Target, a putative pyridoxamine 5'-phosphate oxidase domain protein from Actinomycetota: MSVKVTSGDLKKRLDEYGNSAFVVTVDAGFKIKVVNSSIFLEGAFLICTPGQGTLSNLKHNRSVTLIFQPHTEGGFSMIIDGDGEVLDPEEGTIKISFINGVLHRPA

Starting minibinder, 89 residues: DLLLDFDNARVLYYLESEDDDGDGTYYLAIVKYKPKFDPKYPYHLAIIDSNSGAYVRIASFSSLDDLLEFVKEKLNISLDNFEKVDYDD

The site lay mostly on the target's strands, where Phe22, Val24, Val26, Ile32, Val34, Ile67 and Ile79 formed a hydrophobic surface bordered by Thr65, Gln69, Ser77, Asp81 and the stretch from His104 to Pro106. The binder covered it with several strands, a helix and the loop after that helix. Nothing here was measured: the structures were modelled, and every effect on binding was a computed estimate of interface quality. Each trial changed the binder, starting from the best design so far.

The first trial was I58V. Binder Ile58, on the fourth strand, rested against target Ile67 and Ile79, and its backbone hydrogen-bonded to target Ser77. The predicted affinity conferred by I58V exceeded that of the starting design, and the change was kept. Valine made the same contacts, so these did not explain the gain. A smaller side chain that still suited a strand may have fitted more comfortably.

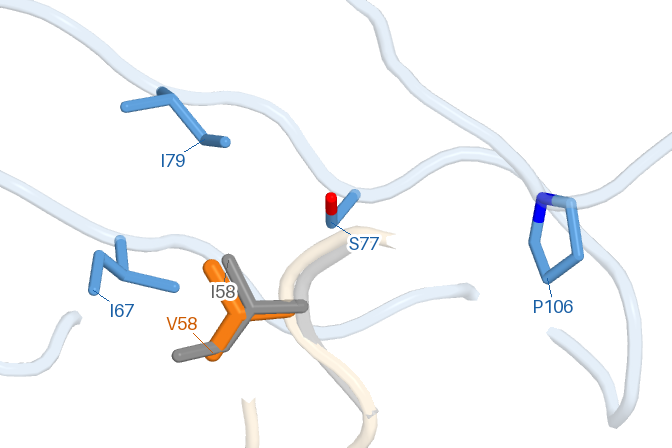
I58V beside target Ile67, Ser77 and Ile79, with the old side chain gray, the new one orange and target residues blue. Dashes in these pictures mark polar contacts in a single prediction; the text goes by what most predictions agree on, which may be fewer bonds.

K74L changed a helix residue that formed a salt bridge with target Asp81, hydrogen-bonded to target Asn100 and reached target Thr65 through its backbone. The modelled complex was likely tighter than with the best design so far, and K74L was carried forward. Leucine gave up those polar interactions and lay against target Thr65 and Ile79. Covering the edge of the hydrophobic surface was probably worth more than a salt bridge competing with water.

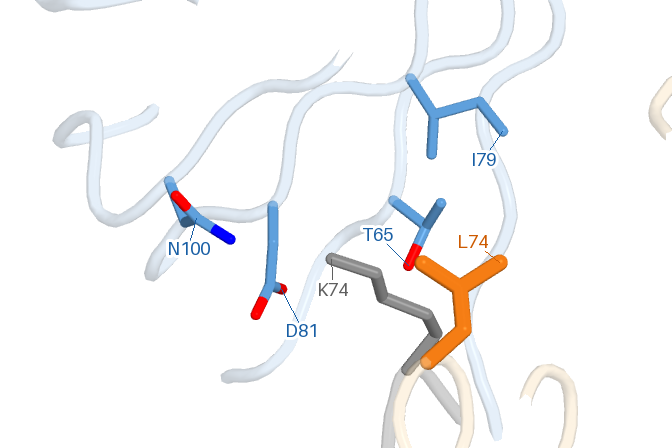
K74L with target Thr65, Ile79, Asp81 and Asn100.

I77Y replaced a binder loop residue that touched target Val26 and Phe30. The variant's predicted grip on the target was far looser than before, and it was dropped. Tyrosine contacted target Val26 and Ile32, while binder Leu75 lost Val26 and binder Asn81 lost Phe30. The large ring seemed to displace its neighbors from the patch they shared.

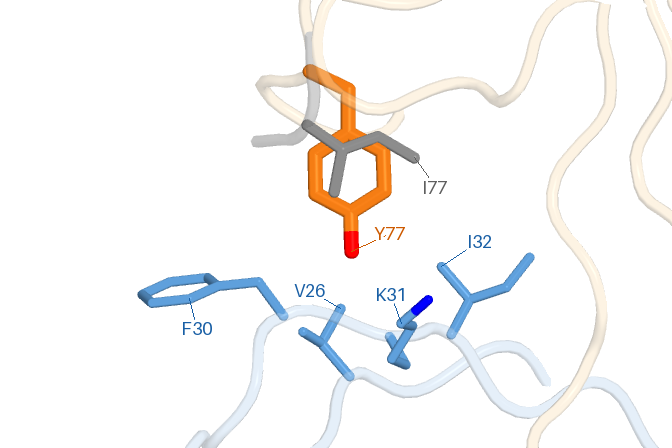
I77Y with target Val26, Phe30 and Ile32.

L74I+N76Q altered binder Leu74, which lay against target Thr65 and Ile79, and binder Asn76, a loop residue that only grazed target Phe30. Introducing the pair was predicted to leave binding essentially intact, and it was not adopted. Ile74 touched target Thr65 and Asp81, with a backbone hydrogen bond to the former, and Gln76 hydrogen-bonded to target Asn61 and Ser63. Either both changes were tolerated or their effects cancelled.

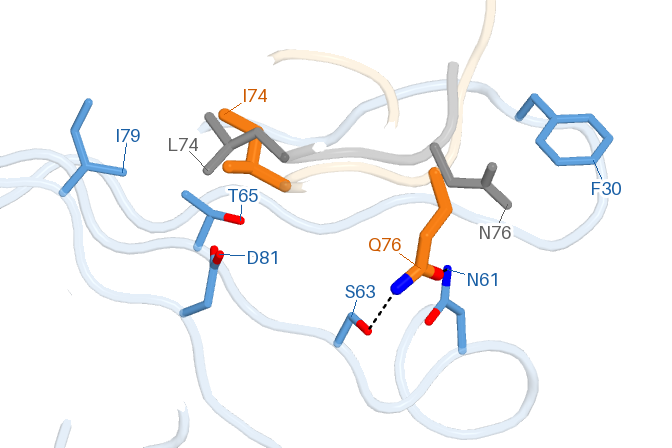
L74I+N76Q with target Phe30, Asn61, Ser63, Thr65, Ile79 and Asp81.

In S60I, the original serine on the binder's fourth strand sat against target Pro106 and hydrogen-bonded to its backbone. The mutant was expected to bind much less avidly than the best design so far and was discarded. Isoleucine touched target Phe76 and Pro106 and made a backbone hydrogen bond to His104, but it had no hydroxyl to offer, and binder Ile77 lost target Val26. A branched hydrophobe this close to the target's backbone may have shifted the binder's seating.

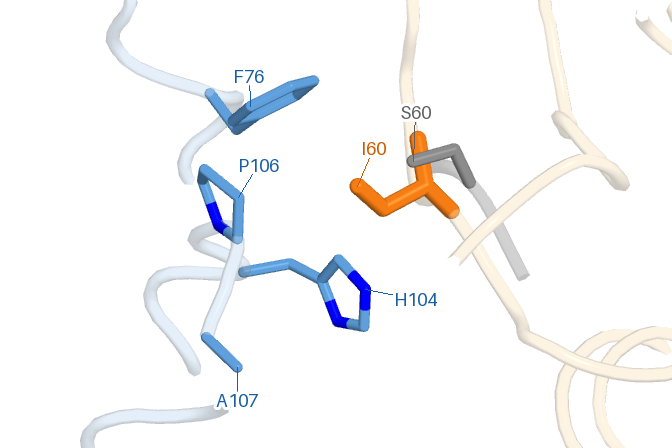
S60I with target Phe76, His104 and Pro106.

S17G+Y26F involved the binder's first two strands. Ser17 touched target Lys33 and Val34 and hydrogen-bonded to the Val34 backbone, while Tyr26 lay against target Phe22 and Val34. The computed affinity conferred by the pair trailed far behind that of the best design so far, so neither change was kept. The binder shifted on the target, Gly17 made only glancing contact, and binder Phe26 and Ile47 both lacked contact with target Phe22. New backbone hydrogen bonds from binder Glu16 and Glu18, and a salt bridge from Glu18 to target Lys33, did not compensate. Losing the serine anchor was a plausible cause, although the two changes were not separated.

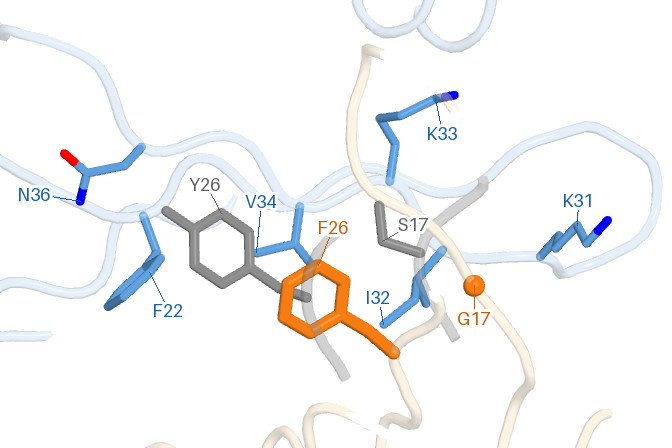
S17G+Y26F with target Phe22, Ile32, Lys33 and Val34.

L74A shortened the binder leucine that covered target Thr65 and Ile79. The predicted complex was likely looser than with the best design so far, and leucine stayed. Alanine made only a backbone hydrogen bond to target Thr65. Taken with the lysine and isoleucine variants, this suggested that the position favored a nonpolar side chain long enough to cover the target surface.

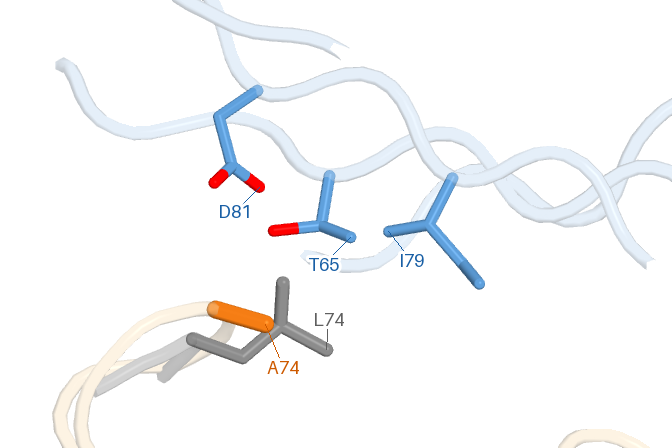
L74A with target Thr65, Ile79 and Asp81.

I47F changed the residue on the binder's third strand that met target Phe22. The variant's modelled grip was much looser than before, and it was set aside. Phenylalanine reached target Val34 and Ile67 as well as Phe22, but binder Ser17 lost its contacts with target Lys33 and Val34, including the hydrogen bond. Binder Glu18 also came near the like-charged target Asp27. The ring probably acted as a wedge, gaining local contact at the expense of the binder's first strand.

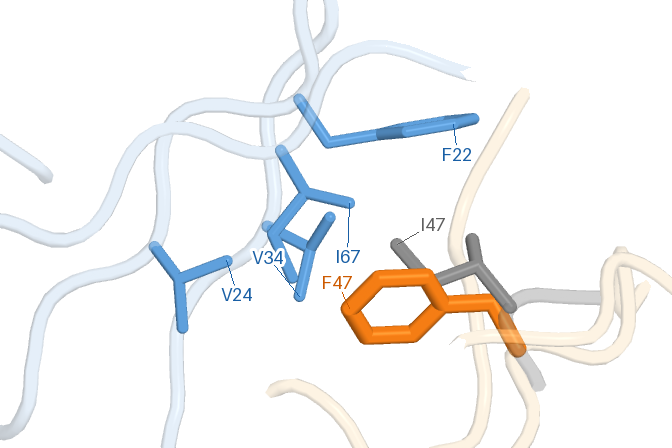
I47F with target Phe22, Val24, Val34 and Ile67.

L75Q replaced a binder helix residue that rested on target Val24 and Val26. Introducing it was predicted to lower binding, and it was not kept. Glutamine turned toward target Ser63 and Asp81 and hydrogen-bonded to the Gly82 backbone. Binder Leu74, Ile77 and Asn81 lost target Thr65, Val26 and Phe30, respectively. The polar side chain apparently abandoned the valines and unsettled the surrounding packing, which new hydrogen bonds from binder Asn76 did not make up for.

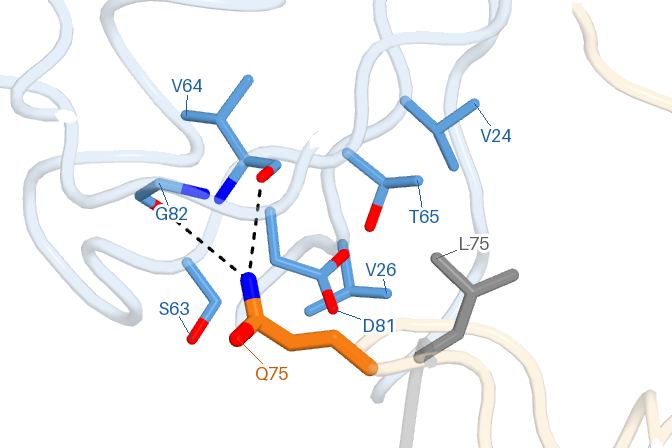
L75Q with target Val24, Val26, Ser63, Asp81 and Gly82.

L3P lay in a loop near the binder's N-terminus, where leucine had no consistent contact with the target. The mutant was expected to bind about as well as the best design so far, which remained in place. Proline also stayed clear of the target, so its backbone constraint presumably mattered little to the interface.

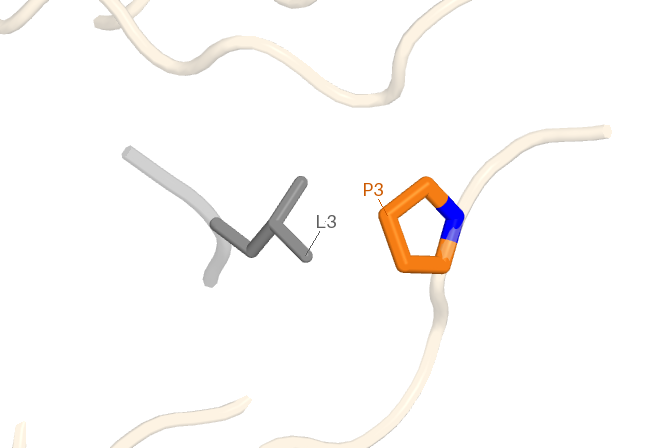
L3P, with the old binder laid onto the new pose and no target residue near enough to draw.

V56S+I77V changed binder Val56, on the fourth strand against target Phe22 and Gln69, and binder Ile77, against target Val26 and Phe30. The predicted affinity conferred by the pair exceeded that of the best design so far, and both changes were carried forward. Ser56 kept the same partners, while Val77 retained only Phe30. The backbone of binder Arg57 gained hydrogen bonds to target Gln69 and Ser77, and binder Ser17 gained contact with target Ile32. Smaller side chains may have let the binder settle closer, but neither change could be credited alone.

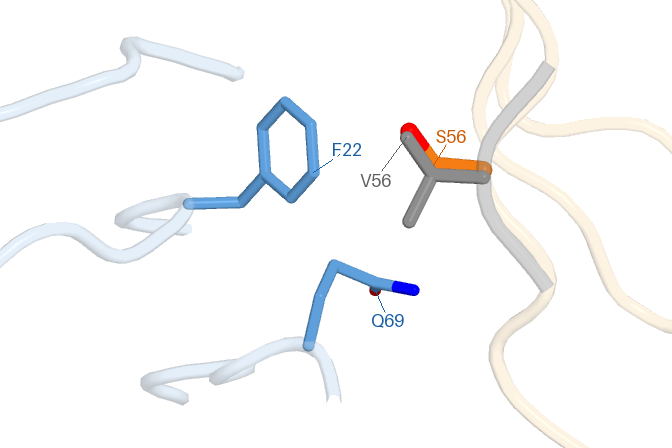
V56S with target Phe22 and Gln69.

L15Q altered a residue on the binder's first strand that touched target Ile32. The modelled complex was likely no different in strength from that of the best design so far, and leucine was retained. Glutamine still touched Ile32 and added hydrogen bonds to the backbone of target Phe30 and Ile32, while binder Ser17 lost its Ile32 contact. The new bonds may have just repaid the cost of taking an amide out of water.

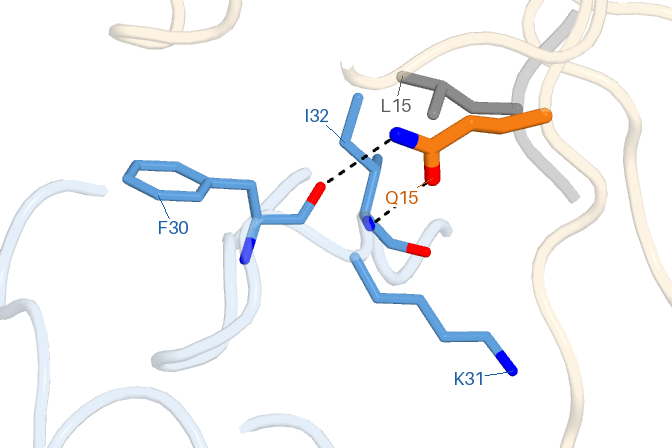
L15Q with target Phe30, Lys31 and Ile32.

R57Q+L75H changed binder Arg57, whose backbone bonded to target Gln69 and Ser77, and binder Leu75, which covered target Val24 and Val26. The variant's computed grip was far looser than before, and it was dropped. Gln57 preserved the backbone bonds. His75 pressed against target Val24 through Val26, Ser63 and Val64, and hydrogen-bonded to Thr65 and the Val24 backbone. Meanwhile, binder Ser17 and Leu28 lost target Ile32, and binder Leu74 lost target Ile79. Given the L75Q result, a polar ring crowding this hydrophobic spot was the likelier cause, though it was not tested alone.

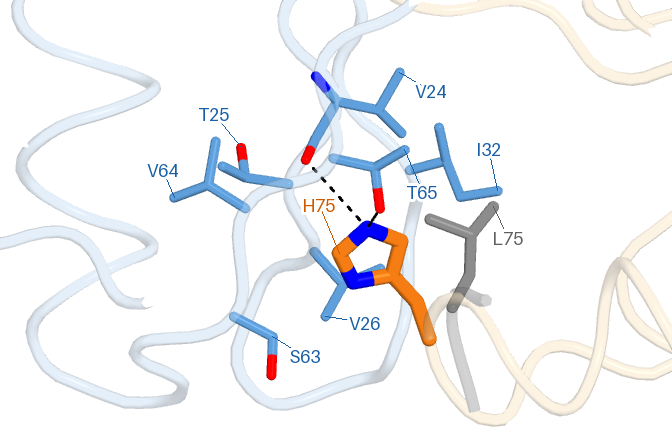
L75H with target Val24, Thr25, Val26, Ser63, Val64 and Thr65.

R57D reversed the charge of binder Arg57, which held target Gln69 and Ser77 through its backbone. Introducing it was predicted to leave binding about the same, so arginine stayed. Aspartate kept those bonds and touched target Pro106, and binder Ser60 gained a backbone hydrogen bond with target Arg105. The position seemed to work through its main chain, which added to the suspicion that His75 had caused the preceding loss.

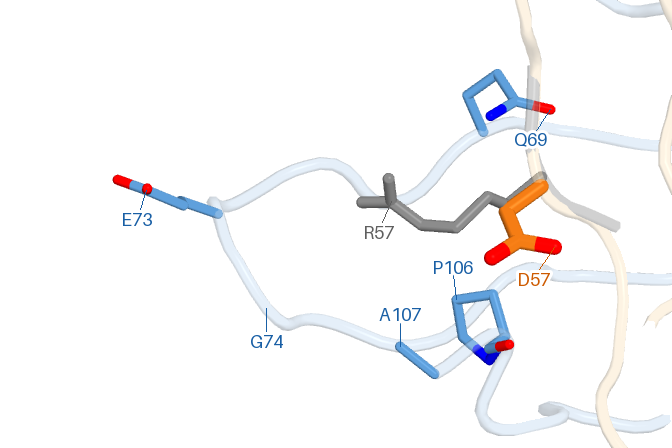
R57D with target Gln69, Glu73, Gly74 and Pro106.

S17T+D19Y changed binder Ser17, which lay along target Ile32 to Val34 and hydrogen-bonded to the Val34 backbone, and binder Asp19, a loop residue that brushed target Lys33. The mutant was expected to bind far less avidly than the best design so far and was discarded. Thr17 still touched Ile32 and Val34 but lacked the hydrogen bond, and the Tyr19 backbone bonded to Lys33. Binder Leu28, Leu75 and Val77 lost target Ile32, Val26 and Phe30, respectively, and binder Glu18 approached target Asp27. Threonine's extra methyl may have disturbed a close fit, but the tyrosine could equally have contributed.

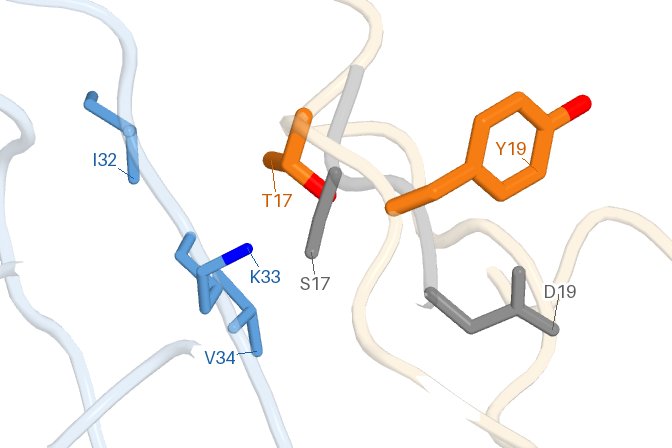
S17T+D19Y with target Ile32, Lys33 and Val34.

I47K replaced the binder isoleucine that by then touched both target Phe22 and Val34. The predicted affinity conferred by I47K trailed far behind that of the best design so far, and isoleucine was retained. The binder could not be placed reliably, so no new contacts could be assigned. Burying a charge against this hydrophobic surface was the probable obstacle.

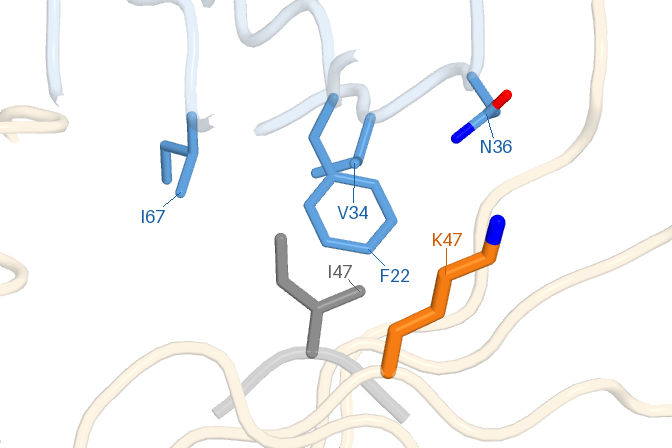
I47K with target Phe22, Val34, Asn36 and Ile67.

N81H changed a binder loop residue that leaned on target Phe30. The modelled complex was likely about as tight as with the best design so far, and the change was not adopted. Histidine touched the same ring, suggesting that either polar side chain could serve at this edge of the site.

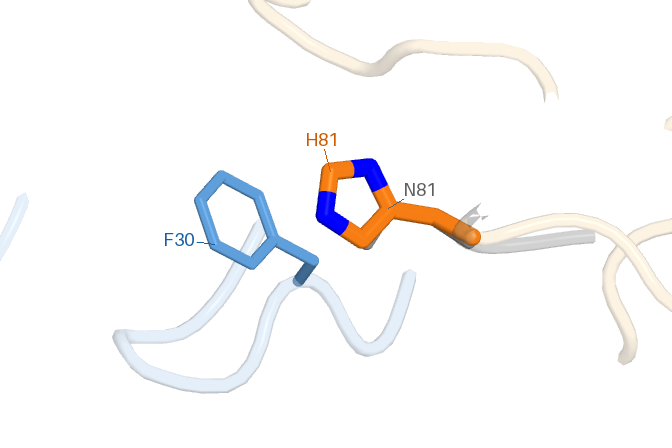
N81H with target Phe30.

The best design overall carried V56S+I58V+K74L+I77V. It was predicted to bind far better than the starting design, with a confidently modelled interface.

Final sequence: DLLLDFDNARVLYYLESEDDDGDGTYYLAIVKYKPKFDPKYPYHLAIIDSNSGAYSRVASFSSLDDLLEFVKELLNVSLDNFEKVDYDD

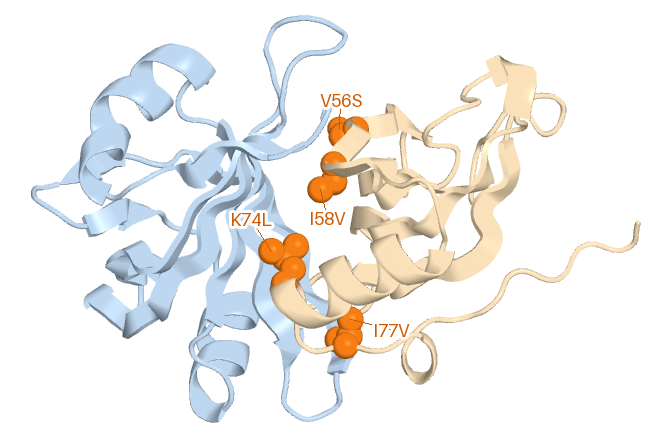
The final complex, with the target pale blue, the binder pale orange and side chains that differ from the start as orange spheres.

The predictions favored a binder that covered the target's hydrophobic strands with moderately sized aliphatic side chains: Ile47 on target Phe22 and Val34, Val58 on Ile67 and Ile79, Leu74 on Thr65 and Ile79, and Leu75 on Val24 and Val26. Binder Tyr26, Leu28 and Phe70 completed that cover, though none was tested alone. Small residues suited the close approaches, with binder Ser17 bonded to the target Val34 backbone and binder Ser60 beside target Pro106. Binder Ser56 and Val77 were favored as a pair. Binder position 57 contributed mainly backbone hydrogen bonds, and it tolerated substitution, as did positions 3, 15 and 81.

The predictions argued against aromatic bulk at binder positions 47 and 77, lysine at 47, polar residues at 75, alanine at 74 and isoleucine at 60. Replacing binder Ser17 also looked risky, although it was only tried alongside other changes. Extra contacts at a changed residue were a poor guide, since they often came with the loss of packing elsewhere along the site.